Designing a nanobody against a Flavobacterium NTF2 family protein

The target was a nuclear transport factor 2 (NTF2) family protein from a Flavobacterium species. The site lay where a helix, bearing both acidic and hydrophobic side chains, ran beside a loop and the strand that followed it. Every structure and outcome described here was computed, and none was measured.

Target sequence: MNKLKKIPLLSSLFFLVLIGCNNNDDKNSSQNSDEIALLSQETKKVVEHHLEAFIQGDVDKTLEDYTDDSVLISEGINEQGYVKGLAQIRANFENVYANYFPPTTTNFTLETMTVSGETAHITWTSATTDYTTDTFVVRNGKIVAQTFAAKYKQ

Starting nanobody (VHH, 123 residues): QVQLVESGGGLVQAGGSLRLSCAASGRSTSLMIVAWFRQAPGKEREFVAAVSFSSSTDYADSVKGRFTISRDNAKNTVFLQMNSLKPEDTAVYYCAAKEDLIRNYRPGAFDYWGQGTQVTVSS

Here is the predicted structure of the unmutated complex.
Amino acid sequence: MNKLKKIPLLSSLFFLVLIGCNNNDDKNSSQNSDEIALLSQETKKVVEHHLEAFIQGDVDKTLEDYTDDSVLISEGINEQGYVKGLAQIRANFENVYANYFPPTTTNFTLETMTVSGETAHITWTSATTDYTTDTFVVRNGKIVAQTFAAKYKQ
Amino acid sequence: QVQLVESGGGLVQAGGSLRLSCAASGRSTSLMIVAWFRQAPGKEREFVAAVSFSSSTDYADSVKGRFTISRDNAKNTVFLQMNSLKPEDTAVYYCAAKEDLIRNYRPGAFDYWGQGTQVTVSS
């Protein structure tokens, strides 16, 4: 009875797969586009959750989207120009919702949103701003970096 | 300034299907929540389905599994696919849009309304 000694062929195919042909440029381009689309969809969901929390002025809900490694960068936020981690970000949003963008008076209007992979950029207006913008970097369902700038009304 | 125009209503037998369209003009609704409401004779206007700018969807319990809301931003149009229709689905169906992103589907939370389209489901 001839035993199937064709295992070396399967072993050779396994080595070819492990060596990995870098000849899949077309597949890599298609896979990269599919990956960017999937990441963009996740980024949109995180930004939507953040905007819902912002409109509600809900600090606990806001903090769900950040980690201790998250950085929020804005001119004028403090002497350093940034806050980092959950405690500082919480204090920042407590101040934002009390003094800058209270939910009852803000009249938030989202004007534009652009997303590519892990990065989103929004522009918006409010009762107190003529132009407001954020950039978000989202990884593993969390905002790891965010920038903010505004032109306040006189 | 957003104008909403519904179409696709009509008479259908129970168990049948209809597809409603809500065409928007003026400003794009792609960054808004768009929803369908319905009102049967003698009843208050009730929420049916909504789609967010991120394409997340919500449905009234009475229509889950039978109705599907979708959005085509290139056409500035929102659709309601209604399957397995029942006589109790008979109503005027309204499209509505709101600029804020809060998922509050009371009629008073919506900024723009269409004129409505009649759906009648016979036994």
């Amino acid at each position: 009875m001839n035993k199937l000694k064709k295992i070396p062929l399967l072993s050779s195919l396994f080595f070819l797969v492990l060596i990995g042909c870098n000849n899949n440029d077309d597949k890599n381009s298609s896979q990269n586009s599919d990956e960017i689309a999937l990441l963009s969809q996740e980024t949109k969901k995180v930004v939507e959750h953040h905007l819902e929390a912002f409109i509600q002025g809900d600090v606990d809900k806001t903090l769900e989207d950040y980690t201790d490694d998250s950085v929020l960068i804005s001119e004028g936020i403090n002497e350093q120009g940034y806050v980092k981690g959950l405690a500082q970000i919480r204090a920042n949003f407590e101040n934002v919702y009390a003094n800058y963008f209270p939910p009852t008076t803000t009249n938030f209007t989202l004007e534009t949103m652009t997303v590519s992979g892990e990065t989103a950029h929004i522009t918006w207006t409010s009762a107190t701003t003529d132009y407001t913008t954020d950039t978000f970097v989202v990884r593993n369902g969390k905002i790891v970096a965010q920038t903010f700038a505004a032109k306040y009304k006189q | 300034q957003v104008q909403l125009v519904e179409s696709g209503g009509g008479l259908v037998q129970a168990g049948g299907s209809l597809r409603l369209s809500c065409a928007a003009s003026g400003r794009s609704t792609s960054l808004m929540i768009v929803a369908w409401f319905r009102q049967a004779p003698g009843k208050e206007r009730e929420f049916v389905a909504a789609v967010s700018f991120s394409s997340s969807t919500d449905y009234a319990d009475s229509v889950k599994g039978r109705f599907t809301i979708s959005r085509d931003n290139a056409k500035n149009t929102v659709f309601l696919q209604m399957n397995s229709l029942k006589p109790e689905d008979t109503a005027v169906y309204y499209c509505a849009a709101k600029e804020d992103l809060i998922r509050n589907y009371r009629p008073g939370a919506f900024d723009y309304w269409g004129q409505g389209t009649q759906v009648t489901v016979s036994s």

Residues are numbered sequentially along each chain, without an antibody numbering scheme. In the starting model, binder Leu31 in CDR1 rested on the target strand, while CDR2 and CDR3 made most of their contacts with the helix. Each mutant carried one replacement and was compared with the baseline, the best design up to that point.

1. Replacing binder Leu31 with Tyr was predicted to impair binding. The leucine had packed against target Leu110 and Thr112, whereas the mutant could not be placed reliably on the target. A large, rigid ring probably fitted this patch of strand poorly.

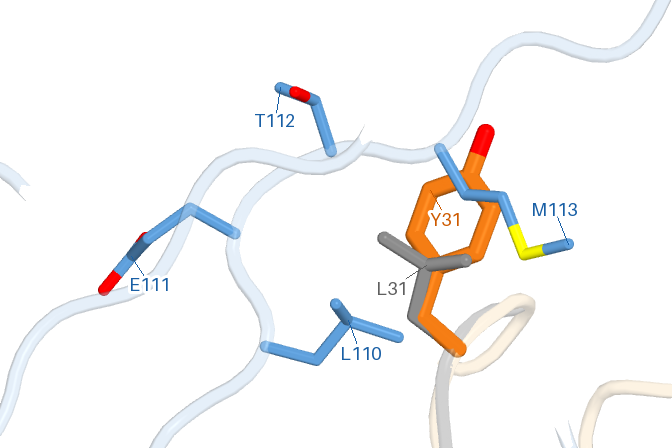
Leu31 to Tyr, overlaid on the baseline pose near target Leu110, Thr112 and Met113, with the old side chain gray, the new one orange and target residues blue. Throughout, dashed lines are the polar contacts of just the one model drawn; only those that persist from model to model count as bonds in the text.

2. With binder Glu99 changed to Asp in CDR3, the modelled interaction got weaker. The glutamate had only grazed target Thr109, and the aspartate mutant had no dependable pose. Shortening the side chain kept its negative charge, and the loss of so faint a contact did not explain the result.

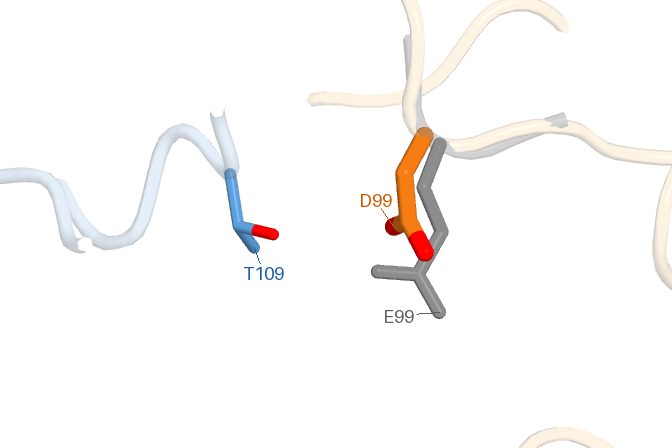
Glu99 to Asp, beside target Thr109.

3. Binder Ser54 to Arg, in CDR2, reduced predicted binding. The serine had sat against target Lys44 and Glu48 and hydrogen-bonded to the latter. Although arginine can pair with glutamate, no convincing complex emerged. It may have been too long for this spot, or repelled by Lys44.

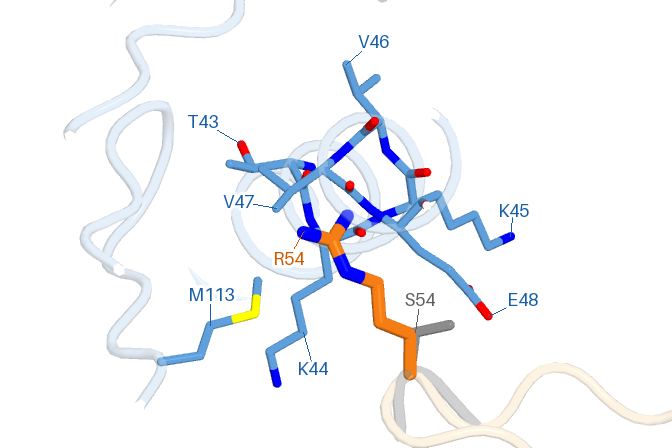
Arg in place of Ser54, laid onto the baseline pose beside target Lys44, Glu48 and their neighbours.

4. Changing binder Leu101 to Gly in CDR3 was predicted to impair binding. The leucine had covered target Leu51 and Ile55 on the helix, and without it the pose became uncertain. Glycine offered no side chain to shield these hydrophobic residues and may also have loosened the loop.

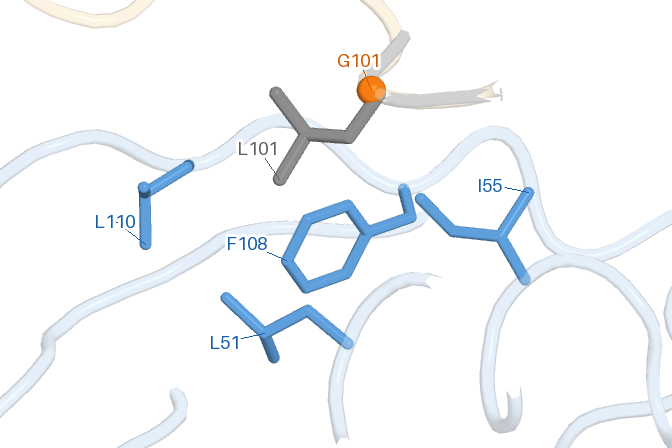
Leu101 to Gly, superimposed on the baseline pose with target Leu51, Ile55, Phe108 and Leu110.

5. When binder Ser54 became Val, predicted binding was reduced. Valine had no hydroxyl to keep the hydrogen bond to target Glu48, and the mutant found no reliable placement. Together with the arginine result, this suggested that the position suited a small polar residue.

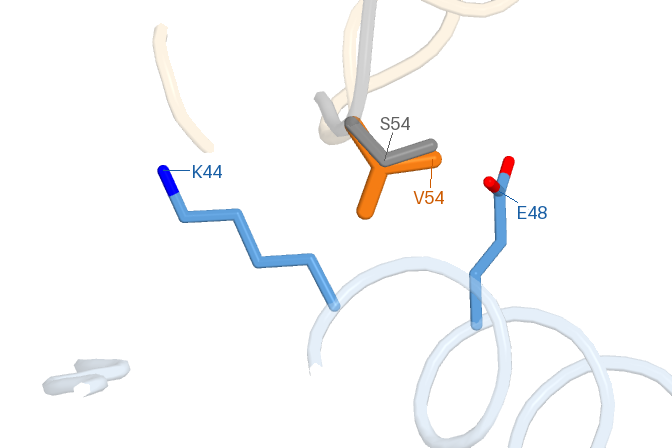
Ser54 to Val, overlaid on the baseline pose near target Lys44 and Glu48.

6. Binder Arg103 to Gly, in CDR3, was predicted to improve binding. The arginine had formed salt bridges with target Glu48 and Glu52, while the glycine made no lasting contact, and the nanobody shifted. Binder Phe53 left target Met113 and gained Leu51 and Ile55. Binder Ser52 and Ser54 lost their hydrogen bonds to Glu48, and Ser54 bonded to target Glu52 instead. The salt bridges may have held the nanobody in a less favorable position. This mutant became the baseline.

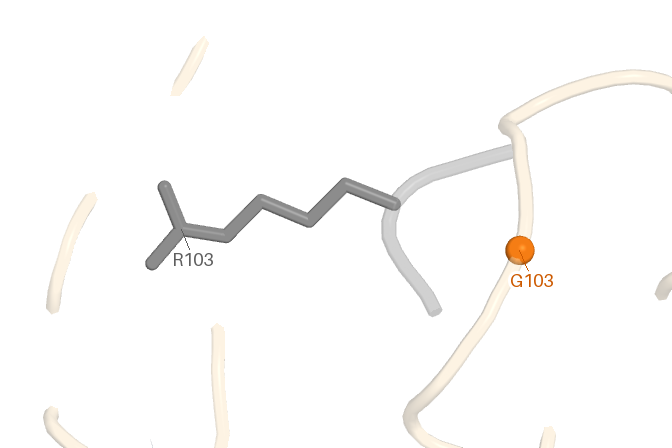
Arg103 to Gly, with the previous binder laid onto the mutant's pose and no target residue near enough to draw.

7. The modelled interaction got much stronger when binder Glu99 was replaced by Lys. In the shifted pose, the glutamate had lain close to another negative charge, target Glu111. The lysine packed against target Thr109 and formed no salt bridge, so relief of repulsion was the likely source of the gain. Lys99 was carried forward.

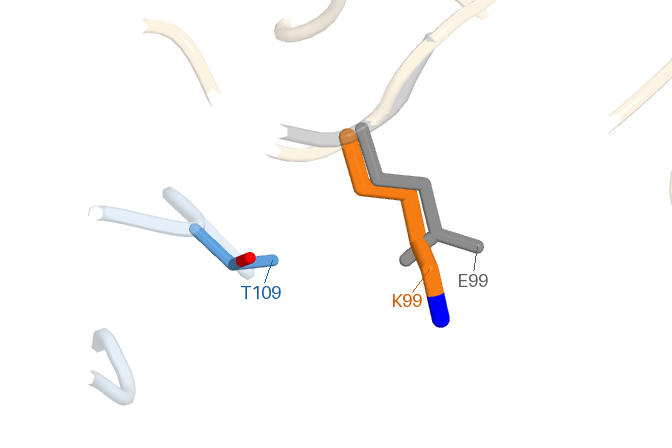
Glu99 to Lys, next to target Thr109.

8. Binder Leu31 to Ile was predicted to impair binding severely. Leucine had still been resting on target Leu110 and Thr112, but its isomer gave no trustworthy pose. The two residues are equal in size, which pointed to shape: isoleucine branches next to the backbone and may have crowded the strand.

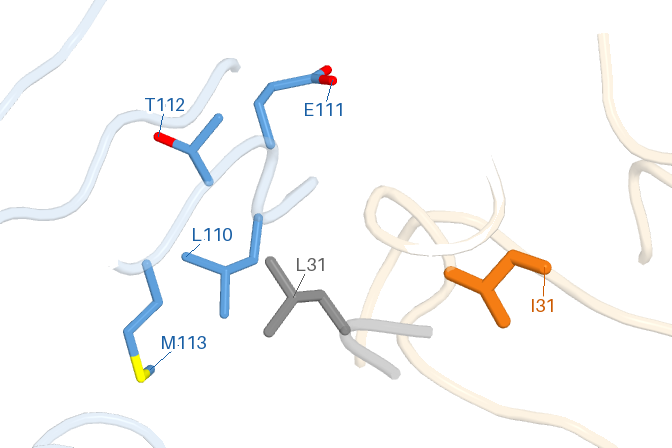
Leu31 to Ile, superimposed on the baseline pose by target residues Leu110 to Met113.

9. Predicted binding fell sharply with binder Phe53 changed to Asn. This CDR2 ring had bridged helix and strand, touching target Glu48, Leu51, Glu52, Ile55 and Leu110. With asparagine, the complex could not be modelled with confidence. A small polar amide presumably could not cover so broad and hydrophobic a surface.

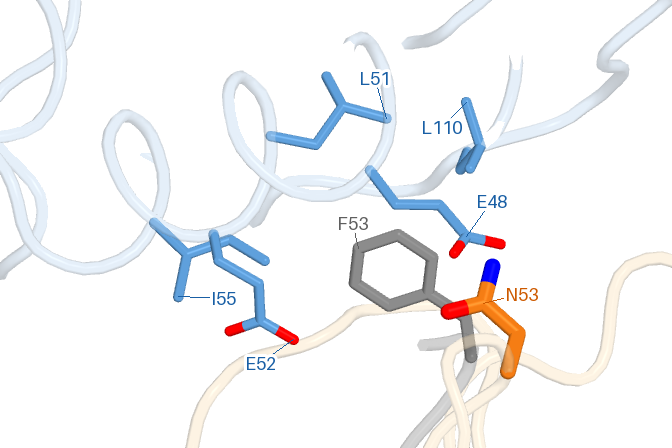
Phe53 to Asn, laid onto the baseline pose among target Glu48, Leu51, Glu52, Ile55 and Leu110.

10. Replacing binder Leu101 with Val weakened the modelled interaction. In this baseline, leucine packed against target Ile55, Phe108 and Leu110, and its backbone hydrogen-bonded to that of Phe108. Valine kept everything except the Leu110 contact, apparently because it was one carbon too short.

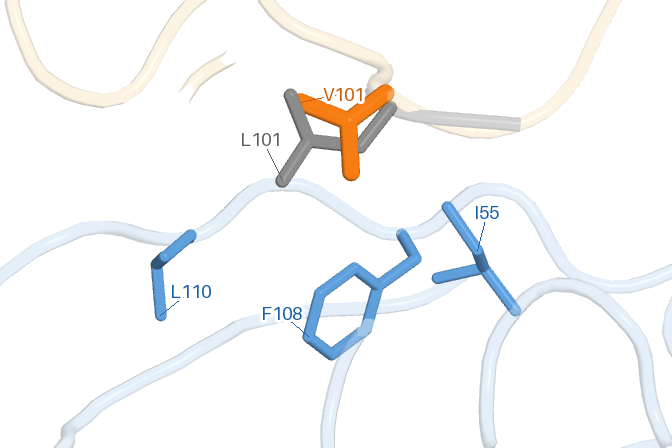
Leu101 to Val, with target Ile55, Phe108 and Leu110.

11. Binder Leu101 to Ile left predicted binding essentially unchanged. Isoleucine retained the contacts with target Ile55, Phe108 and Leu110 and the backbone hydrogen bond, although binder Phe53 lost touch with Ile55. Across the three replacements at position 101, hydrophobic reach seemed to matter more than branching. The baseline kept leucine.

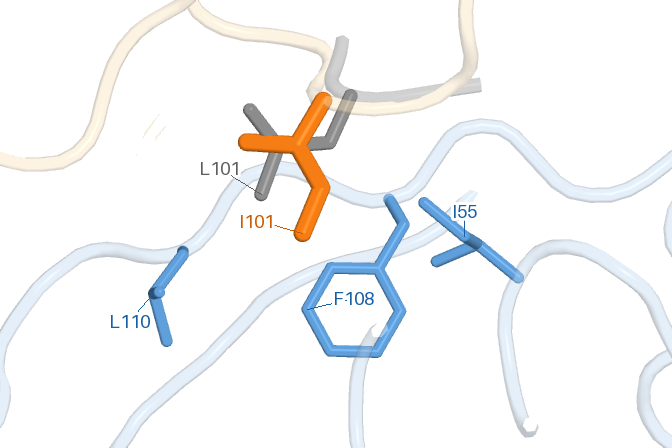
Leu101 to Ile, facing target Ile55, Phe108 and Leu110.

12. With binder Lys99 changed to Ala, predicted binding was about the same. Packing on target Thr109 gave way to glancing contacts with Phe108, Thr109 and Leu110. Since a small neutral residue served as well as lysine, the earlier gain probably came from removing the acid, with little owed to the positive charge. Lys99 stayed in the baseline.

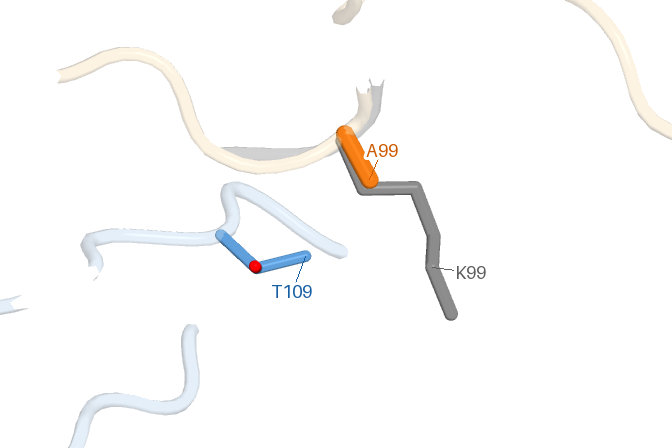
Lys99 to Ala, beside target Thr109.

13. Binder Asp100 to Phe, in CDR3, made the modelled interaction far weaker. The aspartate had lain against target Asn107 and hydrogen-bonded to the backbone of Phe108, while the mutant had no well-defined pose. A phenyl ring could not replace that polar bond and was probably too bulky so near the target backbone.

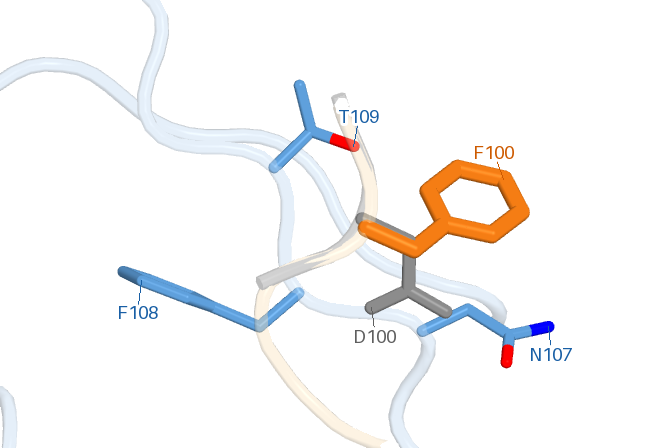
Asp100 to Phe, alongside target Asn107, Phe108 and Thr109.

14. Changing binder Ile102 to Arg in CDR3 was predicted to improve binding. Isoleucine had packed against target Ile55, Pro103, Thr106 and Phe108. Arginine packed against Phe54, Ile55, Pro103, Asn107 and Phe108, and it hydrogen-bonded to the Thr106 side chain and to the target backbone at Phe54, Ile55, Phe101, Pro102 and Thr106. Its long stem appeared to preserve the packing while its guanidinium group reached backbone carbonyls between helix and loop. The replacement joined the baseline.

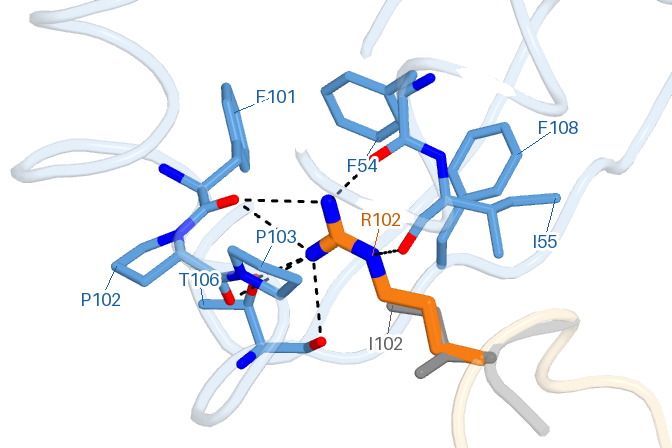
Ile102 to Arg, among target Phe54, Ile55, Phe101, Pro102, Pro103, Thr106 and Phe108.

15. Predicted binding was reduced when binder Arg102 became Val. The hydrogen bonds disappeared, and the valine merely brushed target Ile55, Pro103 and Phe108. This supported the view that the pocket rewarded both length and hydrogen-bond donors.

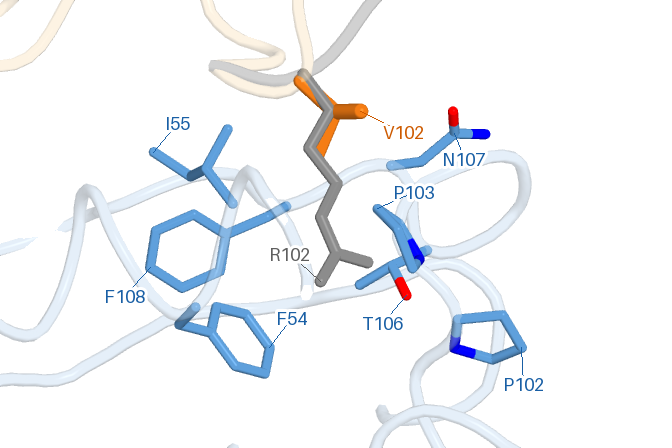
Arg102 to Val, near target Ile55, Pro103, Phe108 and surrounding residues.

16. Binder Leu31 to Ser was predicted to impair binding. Serine kept contact with target Leu110 and added a hydrogen bond to its backbone, but it no longer touched Thr112, and binder Phe53 lost its own contact with Leu110. The new bond apparently did not make up for the lost packing. Leucine had thus outperformed a larger, a smaller and a differently branched residue.

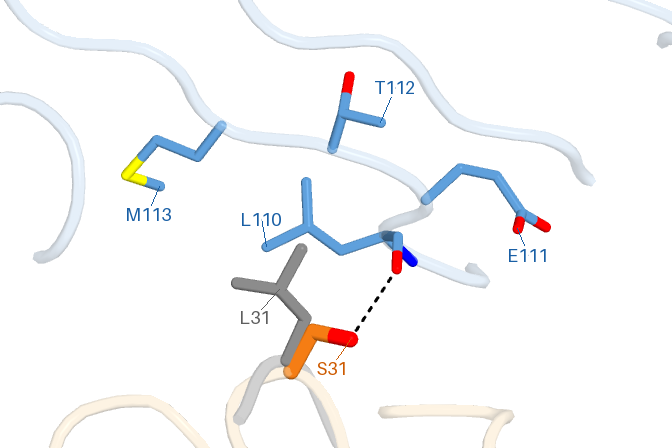
Leu31 to Ser, beside target Leu110, Glu111, Thr112 and Met113.

17. The modelled interaction got stronger with binder Ser52 replaced by Arg in CDR2. The serine had hydrogen-bonded to target Glu52, and the arginine formed a salt bridge with the same residue. Adding charge complementarity to an existing polar contact plausibly explained the gain, and the replacement was kept.

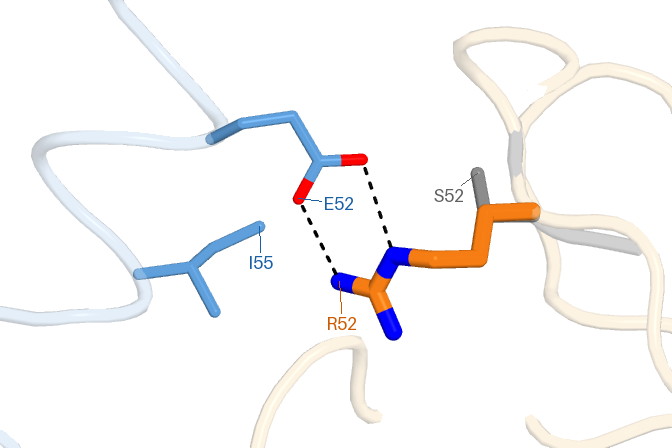
Ser52 to Arg, with target Glu52 and Ile55.

Mutant 17 was the best design overall. It combined Arg103 to Gly, Glu99 to Lys, Ile102 to Arg and Ser52 to Arg. Its interface was modelled with confidence, and its predicted binding was far better than that of the starting nanobody.

Final sequence: QVQLVESGGGLVQAGGSLRLSCAASGRSTSLMIVAWFRQAPGKEREFVAAVRFSSSTDYADSVKGRFTISRDNAKNTVFLQMNSLKPEDTAVYYCAAKKDLRGNYRPGAFDYWGQGTQVTVSS

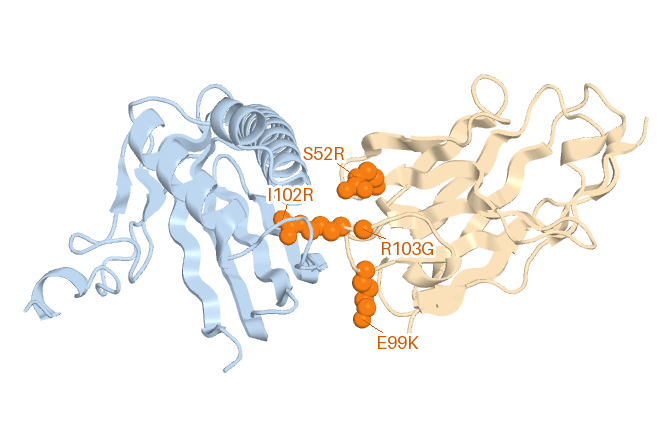
The final complex, with the target pale blue, the binder pale orange and the side chains that differ from the start as orange spheres.

For this target, the predictions favored hydrophobic cover over Leu51, Ile55, Phe108 and Leu110. The binder supplied it with a broad aromatic ring at position 53 and leucine or isoleucine at 101, while Leu31 extended the packing along the strand to target Thr112 and Met113. Polar contacts bordered this core. Binder Asp100 and the backbone of Leu101 bonded to the backbone of target Phe108, and Arg102 provided a long hydrogen-bond donor between helix and loop. Binder Arg52 and the small hydroxyl-bearing Ser54 engaged target Glu52, and the unaltered binder Arg27 paired with target Glu111.

The predictions disfavored an acid at binder position 99, near target Glu111, as well as Tyr, Ile or Ser at 31, Arg or Val at 54, an aromatic ring at 100, and smaller side chains at 53, 101 and 102. Salt bridges to the acidic helix were not always a benefit: arginine was favored at binder position 52, but glycine was preferred to it at 103.